Mutating a nanobody against a Streptomyces transcriptional regulator

The surface this nanobody covers is a patch of helix and neighbouring loops, where aromatic and aliphatic side chains lie among charged ones. It belongs to a transcriptional regulator from an unclassified Streptomyces, and the sequence shown may be just one domain of that protein.

Target sequence: MPEHRPGRALATDEPGRIPALVSSCRLRLARLLAEMIPGARTLYVTLRGPAGAWPNPHGTAHDAAGRRIPLSRLQARTAARWTLRAFPEADWDQDHTFELRTGLLLRTPAPQAIASGGR

Starting nanobody: QVQLQESGGGLVQAGGSLRLSCAKSGRTSGILSMGWFRQAPGKEREFVAAIMWKSGIANYADSVKGRFTILRDKGMNTAYLQMNSLEPEDTAVYYCAALGWDPDTGDLAVFWGQGTQVTVSS

Predicted starting complex, target first:
Amino acid sequence: MPEHRPGRALATDEPGRIPALVSSCRLRLARLLAEMIPGARTLYVTLRGPAGAWPNPHGTAHDAAGRRIPLSRLQARTAARWTLRAFPEADWDQDHTFELRTGLLLRTPAPQAIASGGR
Amino acid sequence: QVQLQESGGGLVQAGGSLRLSCAKSGRTSGILSMGWFRQAPGKEREFVAAIMWKSGIANYADSVKGRFTILRDKGMNTAYLQMNSLEPEDTAVYYCAALGWDPDTGDLAVFWGQGTQVTVSS
């Protein structure tokens, strides 16, 4: 039974179950991304991709030491699109970091990332 | 369900200016960005400018930086492209685009206008 969205029926009918189901899906996505990108701990997601491009979802992965893990162009776009879809309520005018161990999305103020600001 | 209507195109002499407008209607929630693309005869559609809808932060193609300015008016649900110092190479059909959530699928999608012709004569 594919869930029909765009939020109207779900937001009004079962609010308690919808938040719990959404949290489970976000954690499952985080685990999927961690498996697809060995060593990744965070995924930095932006709509302001490289140089002058139309806003295009782009992801950058980092390991536990804060080192960048290279991604193909397709991987970077796909990981970003999945994250955007999982967090449609986030303010995507701002960049965010998806923590792959917790499934939590944290706002990342430019020019510094939250992961680097305290460590 | 988002509908985009461009206006403001036309014929202008090199060195001149035009302002394009793109009004959006229909459901307006869920729009993340608006922008402009252009397509000259025999060429592929290319990016011109985009503006993030909430913040107003703009991005430009290198070929138009310093000459074109993208603006938005959230109250009027309208994006504008101010085009100054126009050159014959700017001749193209200009398309308004909006990035937002498709209400039927829930996916991120691009919505396109019908286009408006800009012709810059030498």

All structures and binding effects here are model predictions, and none is an experimental finding. Each step mutates the template, meaning the best design so far, and is compared with it. Residues are numbered sequentially along each chain, without an antibody numbering scheme. CDR1, CDR2 and CDR3 are the nanobody's binding loops.

1. Problem: What does D104S+G106N do in CDR3? Solution: The variant is a poorer predicted binder, so the template stays. The binder's Asp104 only grazes the target's His4 and Gly106 has no lasting contact, yet the variant cannot be placed with confidence. The contacts do not explain this. Losing a charge or a flexible glycine might alter the loop, but the two mutations cannot be judged separately.

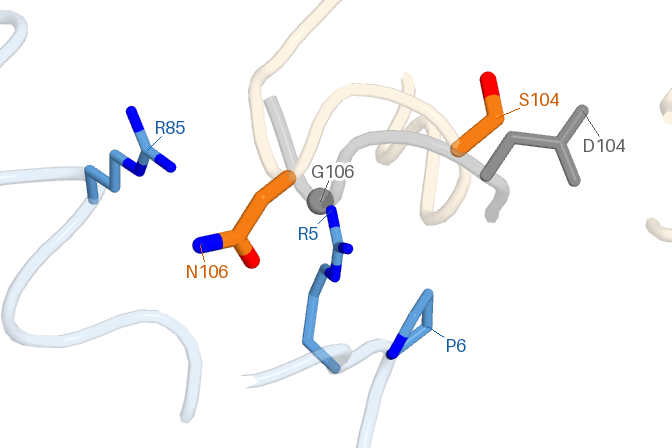
D104S+G106N near the target's Arg5, Pro6 and Arg85, with the variant laid onto the earlier pose, old side chains in gray, new ones in orange and target residues in blue. Each close-up shows one of several predicted models, with close polar atoms joined by dashes; a bond that most other predictions lack is treated as absent in the text.

2. Problem: How does A98F+D107E, also in CDR3, compare? Solution: It scores below the template and is dropped. The binder's Ala98 brushes the target's Trp54, while Asp107 forms a salt bridge with the target's Arg85. No reliable pose emerges for the variant. Glutamate keeps the charge but reaches farther, and phenylalanine needs far more room than alanine, so either could be responsible.

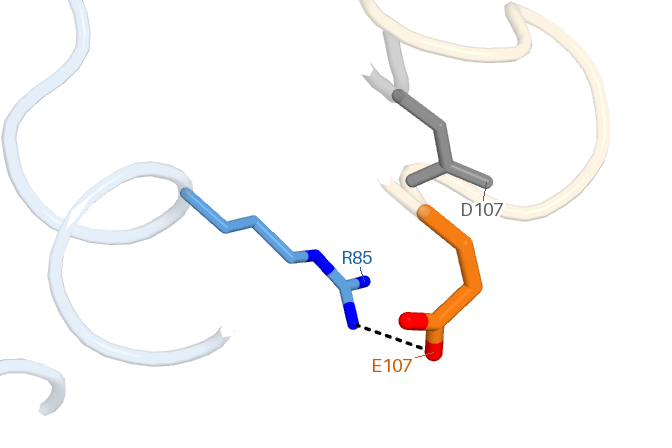
D107E beside the target's Arg85.

3. Problem: What follows from putting a large ring into CDR2 with A50W? Solution: Predicted affinity is lower, and the mutation is set aside. The binder's Ala50 rests against Trp54 and Pro55 in a target loop, whereas the tryptophan variant has no dependable placement. A methyl group probably fills the available space already, leaving no room for an indole.

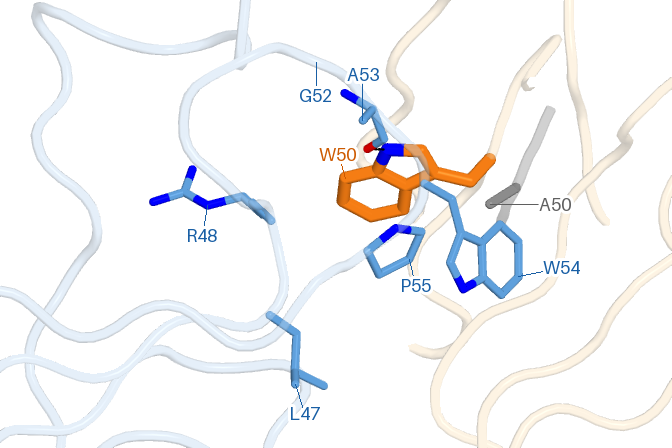
A50W among the target's Leu47, Arg48, Gly52, Ala53, Trp54 and Pro55.

4. Problem: What is the effect of L32Q in CDR1? Solution: It brings a predicted loss, and leucine stays. The binder's Leu32 lies against the target's Leu47, a simple hydrophobic pairing. With glutamine the pose becomes uncertain. A polar amide may be a poor partner for that leucine, or may support CDR1 less well.

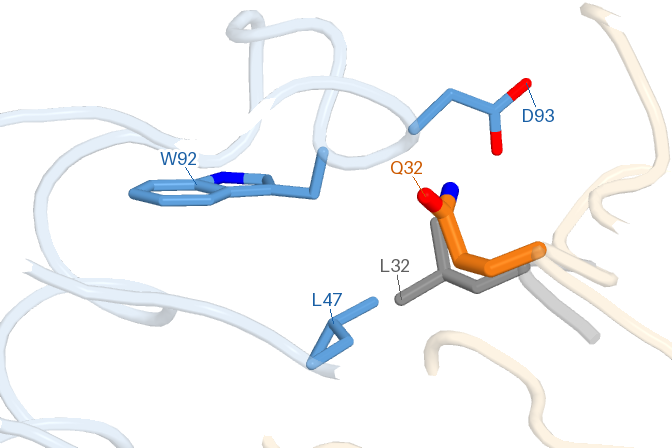
L32Q near the target's Leu47, Trp92 and Asp93.

5. Problem: How does the design respond to S55E in CDR2 together with P103K in CDR3? Solution: The variant is far inferior by the score and is discarded. The binder's Ser55 nestles against the target's Asp93, hydrogen bonding through both side chain and backbone, while Pro103 has no stable partner. The variant's position on the target is unresolved. Glutamate beside an aspartate plausibly causes repulsion, although removing the proline could also matter.

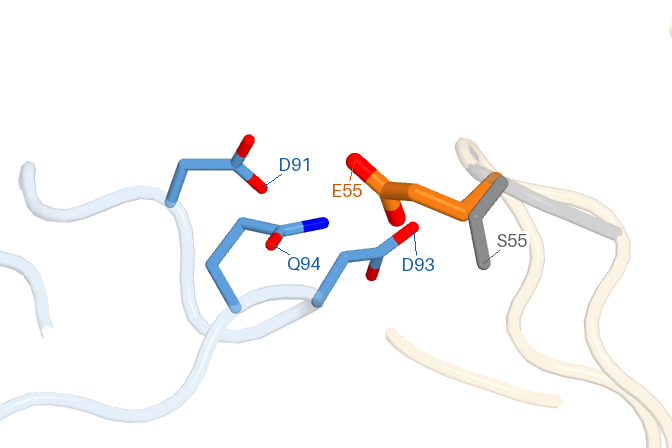
S55E near the target's Asp91, Asp93 and Gln94, with the variant laid onto the earlier pose.

6. Problem: What happens when S33A removes a hydroxyl from CDR1? Solution: The result is a large predicted gain, and this design becomes the template. The binder's Ser33 presses on the target's Pro55, which Ala33 touches only lightly. New contacts appear elsewhere: the binder's Met52 meets the target's Arg48, Leu99 meets Leu47, and Asn59 hydrogen bonds to the backbone of Gly52. Taking a polar group away from a nonpolar ring may let the surrounding loops settle more closely.

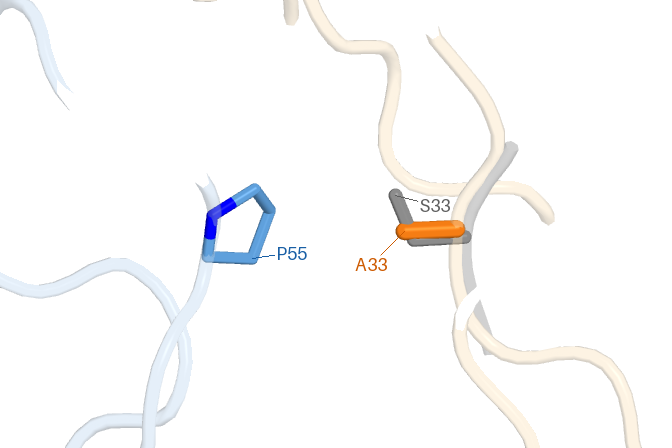
S33A next to the target's Pro55.

7. Problem: What comes of exchanging a CDR3 charge for an aromatic ring with D107F? Solution: Predicted affinity is higher, and the mutation is carried forward. In the template, the binder's Asp107 forms salt bridges with Arg81 and Arg85 on the target's helix. Phe107 instead lies against both arginines and Trp82. Arginine offers a flat guanidinium and an aliphatic stem, both suited to a ring, so this packing apparently outweighs the charge pairing. The gain comes even though the binder's Met52 loses the target's Leu47 and Arg48, and Leu99 also loses Leu47.

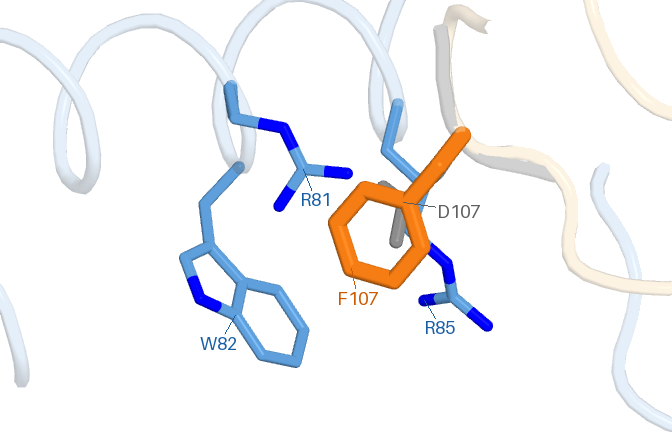
D107F against the target's Arg81, Trp82 and Arg85, with the old binder laid onto the new pose.

8. Problem: What does a larger ring at that position, F107W, change? Solution: The variant scores about level with the template, so phenylalanine remains. The binder's Trp107 covers the same target residues, Arg81, Trp82 and Arg85. The site seems to accept either aromatic, and the extra area finds no new partner.

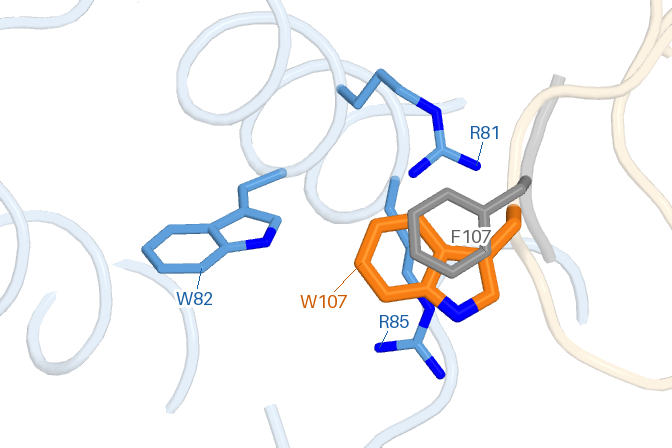
F107W against the target's Arg81, Trp82 and Arg85.

9. Problem: How does A97F, at the base of CDR3, fare? Solution: It is a much poorer predicted binder and is not kept. The binder's Ala97 sits against the target's Trp54, which Phe37, Phe47, Ala50, Leu99 and Val110 of the starting nanobody also surround. The variant yields no trustworthy pose. As at position 50, a large ring probably takes up space that the target's tryptophan needs.

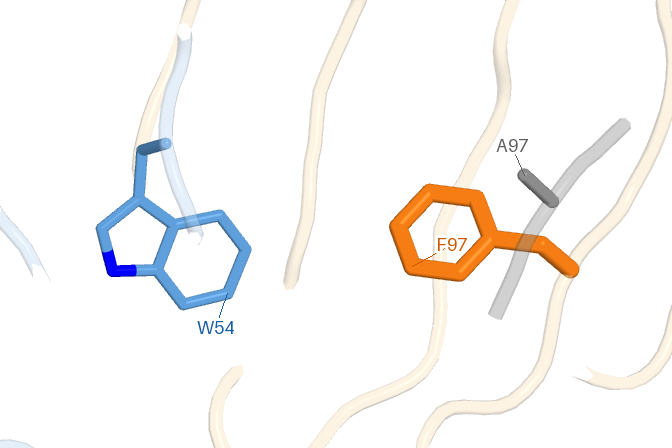
A97F beside the target's Trp54.

10. Problem: What does stripping a CDR1 side chain with R27G do? Solution: Predicted affinity is essentially unchanged, and the template stands. Neither the binder's Arg27 nor its replacement holds a persistent contact with the target. That fits a position outside the interface, where even a drastic change can go unnoticed.

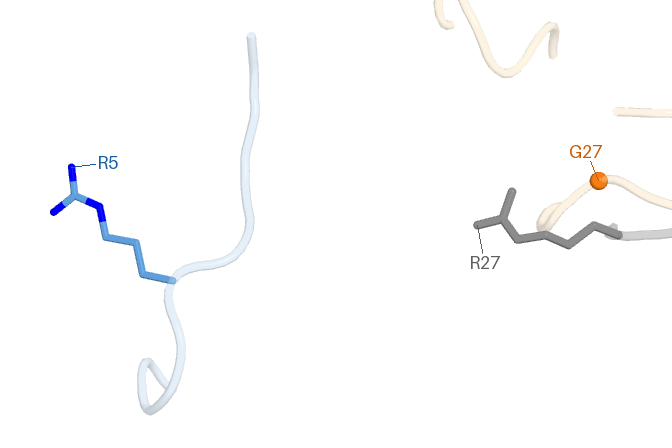
R27G, with the target's Arg5 drawn.

11. Problem: What is the result of P103E in CDR3? Solution: There is no clear predicted gain or loss, so the mutation is left out. The binder's Pro103 skims the target's Arg5, and Glu103 makes a backbone hydrogen bond to it. A bond at the edge of the interface may add little because water competes for the same groups. Proline itself appears dispensable in this template.

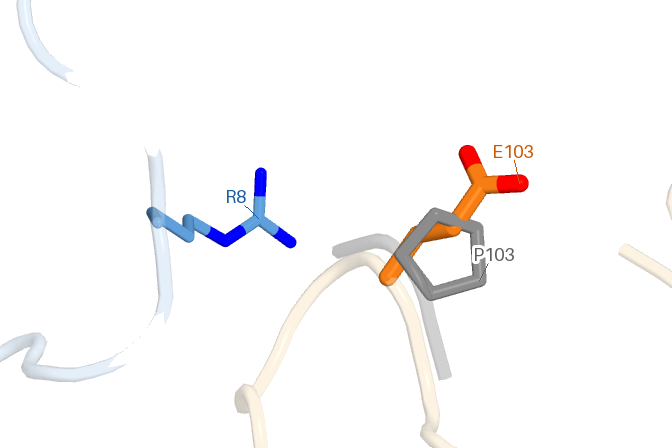
P103E, with the target's Arg8 drawn.

12. Problem: How do two aromatics in CDR3, D104Y+G106W, compare? Solution: The variant roughly ties with the template, which is retained. The binder's position 104 has no regular partner as either aspartate or tyrosine. Trp106 leans on the target's Arg85, which Gly106 hardly reaches, but the added contact brings no net benefit in this pair. Since glycine can be replaced here, its loss alone is a doubtful explanation for step 1, though the template has changed since then.

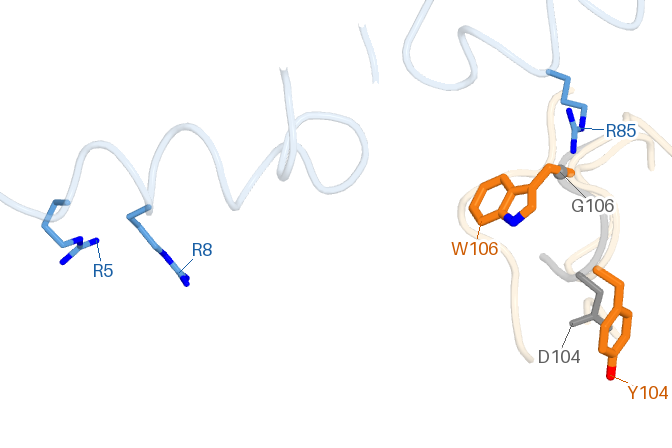
D104Y+G106W, with the target's Arg5, Arg8 and Arg85 drawn.

13. Problem: What does adding a negative charge to CDR3 with T105D do? Solution: Predicted binding stays much the same, and threonine is kept. The binder's Thr105 and Asp105 each make a backbone hydrogen bond to the target's Arg85, and no salt bridge appears. An interaction that runs through the main chain can survive a side-chain swap, which probably accounts for the tie.

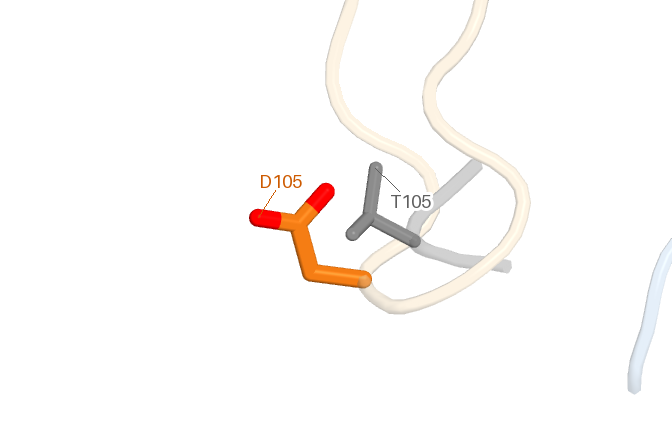
T105D, with no target residue close enough to be drawn.

14. Problem: What follows from M52W in CDR2 combined with P103Q in CDR3? Solution: This variant is superior by the score and becomes the template. The binder's Met52 contacts the target's Pro55 and Asp93, whereas Trp52 spans Leu47 and Pro55. Gln103 gives up the proline's faint touch on the target's Arg5. Elsewhere, the binder's Leu108 gains the target's Leu84, while Lys54 stops packing on Asp91 and Ser55 loses its backbone hydrogen bond to Asp93. A broad ring on nonpolar residues is a plausible source of the gain, but neither mutation is tested alone.

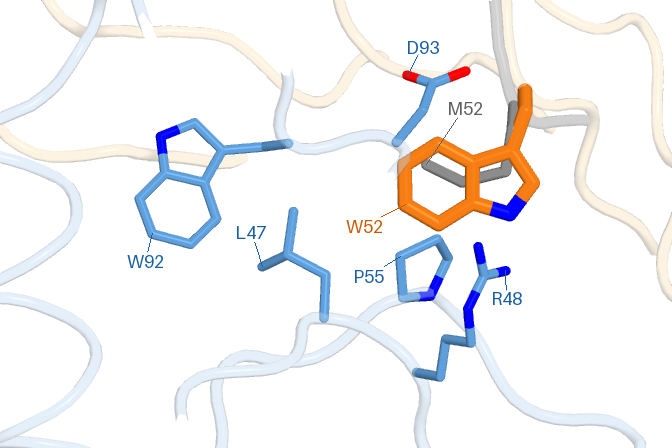
M52W among the target's Leu47, Arg48, Pro55, Trp92 and Asp93.

15. Problem: What is the effect of W101D in CDR3? Solution: Predicted affinity is far lower, so tryptophan stays. The binder's Trp101 lies against the target's Pro88 and Trp92 and hydrogen bonds to the backbone of Leu84. The aspartate variant cannot be docked convincingly. A short, charged side chain would leave those rings uncovered and could not reproduce the indole's hydrogen bond, which likely explains the loss.

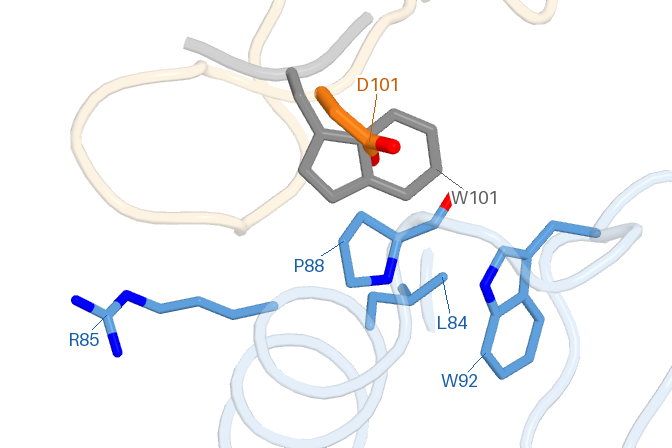
W101D near the target's Leu84, Arg85, Pro88 and Trp92, with the variant laid onto the earlier pose.

The best design overall comes from step 14 and carries S33A+M52W+P103Q+D107F. It is a far better predicted binder than the starting nanobody, and its interface is modelled with confidence.

Final nanobody: QVQLQESGGGLVQAGGSLRLSCAKSGRTSGILAMGWFRQAPGKEREFVAAIWWKSGIANYADSVKGRFTILRDKGMNTAYLQMNSLEPEDTAVYYCAALGWDQDTGFLAVFWGQGTQVTVSS

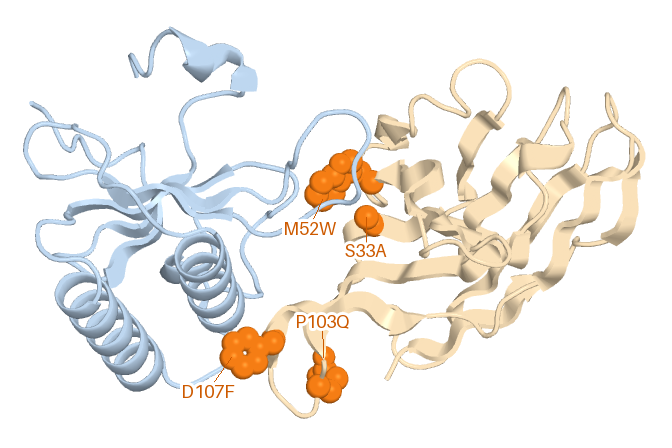
The whole final complex, with the target in pale blue, the binder in pale orange and side chains that differ from the start as orange spheres.

What does this target want from a binder? The predictions favor a hydrophobic cradle for its Trp54, built from the binder's Phe37, Phe47, Leu99 and Val110, with small residues at 50 and 97. Near the target's Leu47 and Pro55, they favor leucine at binder position 32, alanine at 33 and possibly tryptophan at 52.

Along the target's helix, they favor an aromatic at binder position 107 over aspartate, despite the facing arginines. Trp101 is preferred against the target's Pro88 and Trp92, with Leu108 covering Leu47 and Leu84. Polar contacts complete the modelled interface: the binder's Lys54 pairs with the target's Asp91, Asn59 bonds to the backbone of Ala53, and the Thr105 backbone bonds to Arg85.

The predictions argue against bulk at binder positions 50 and 97, glutamine at 32, aspartate at 101 and, less certainly, an acid at 55 near the target's Asp93. Position 27 and the stretch from 103 to 106 accept several changes but show no benefit of their own.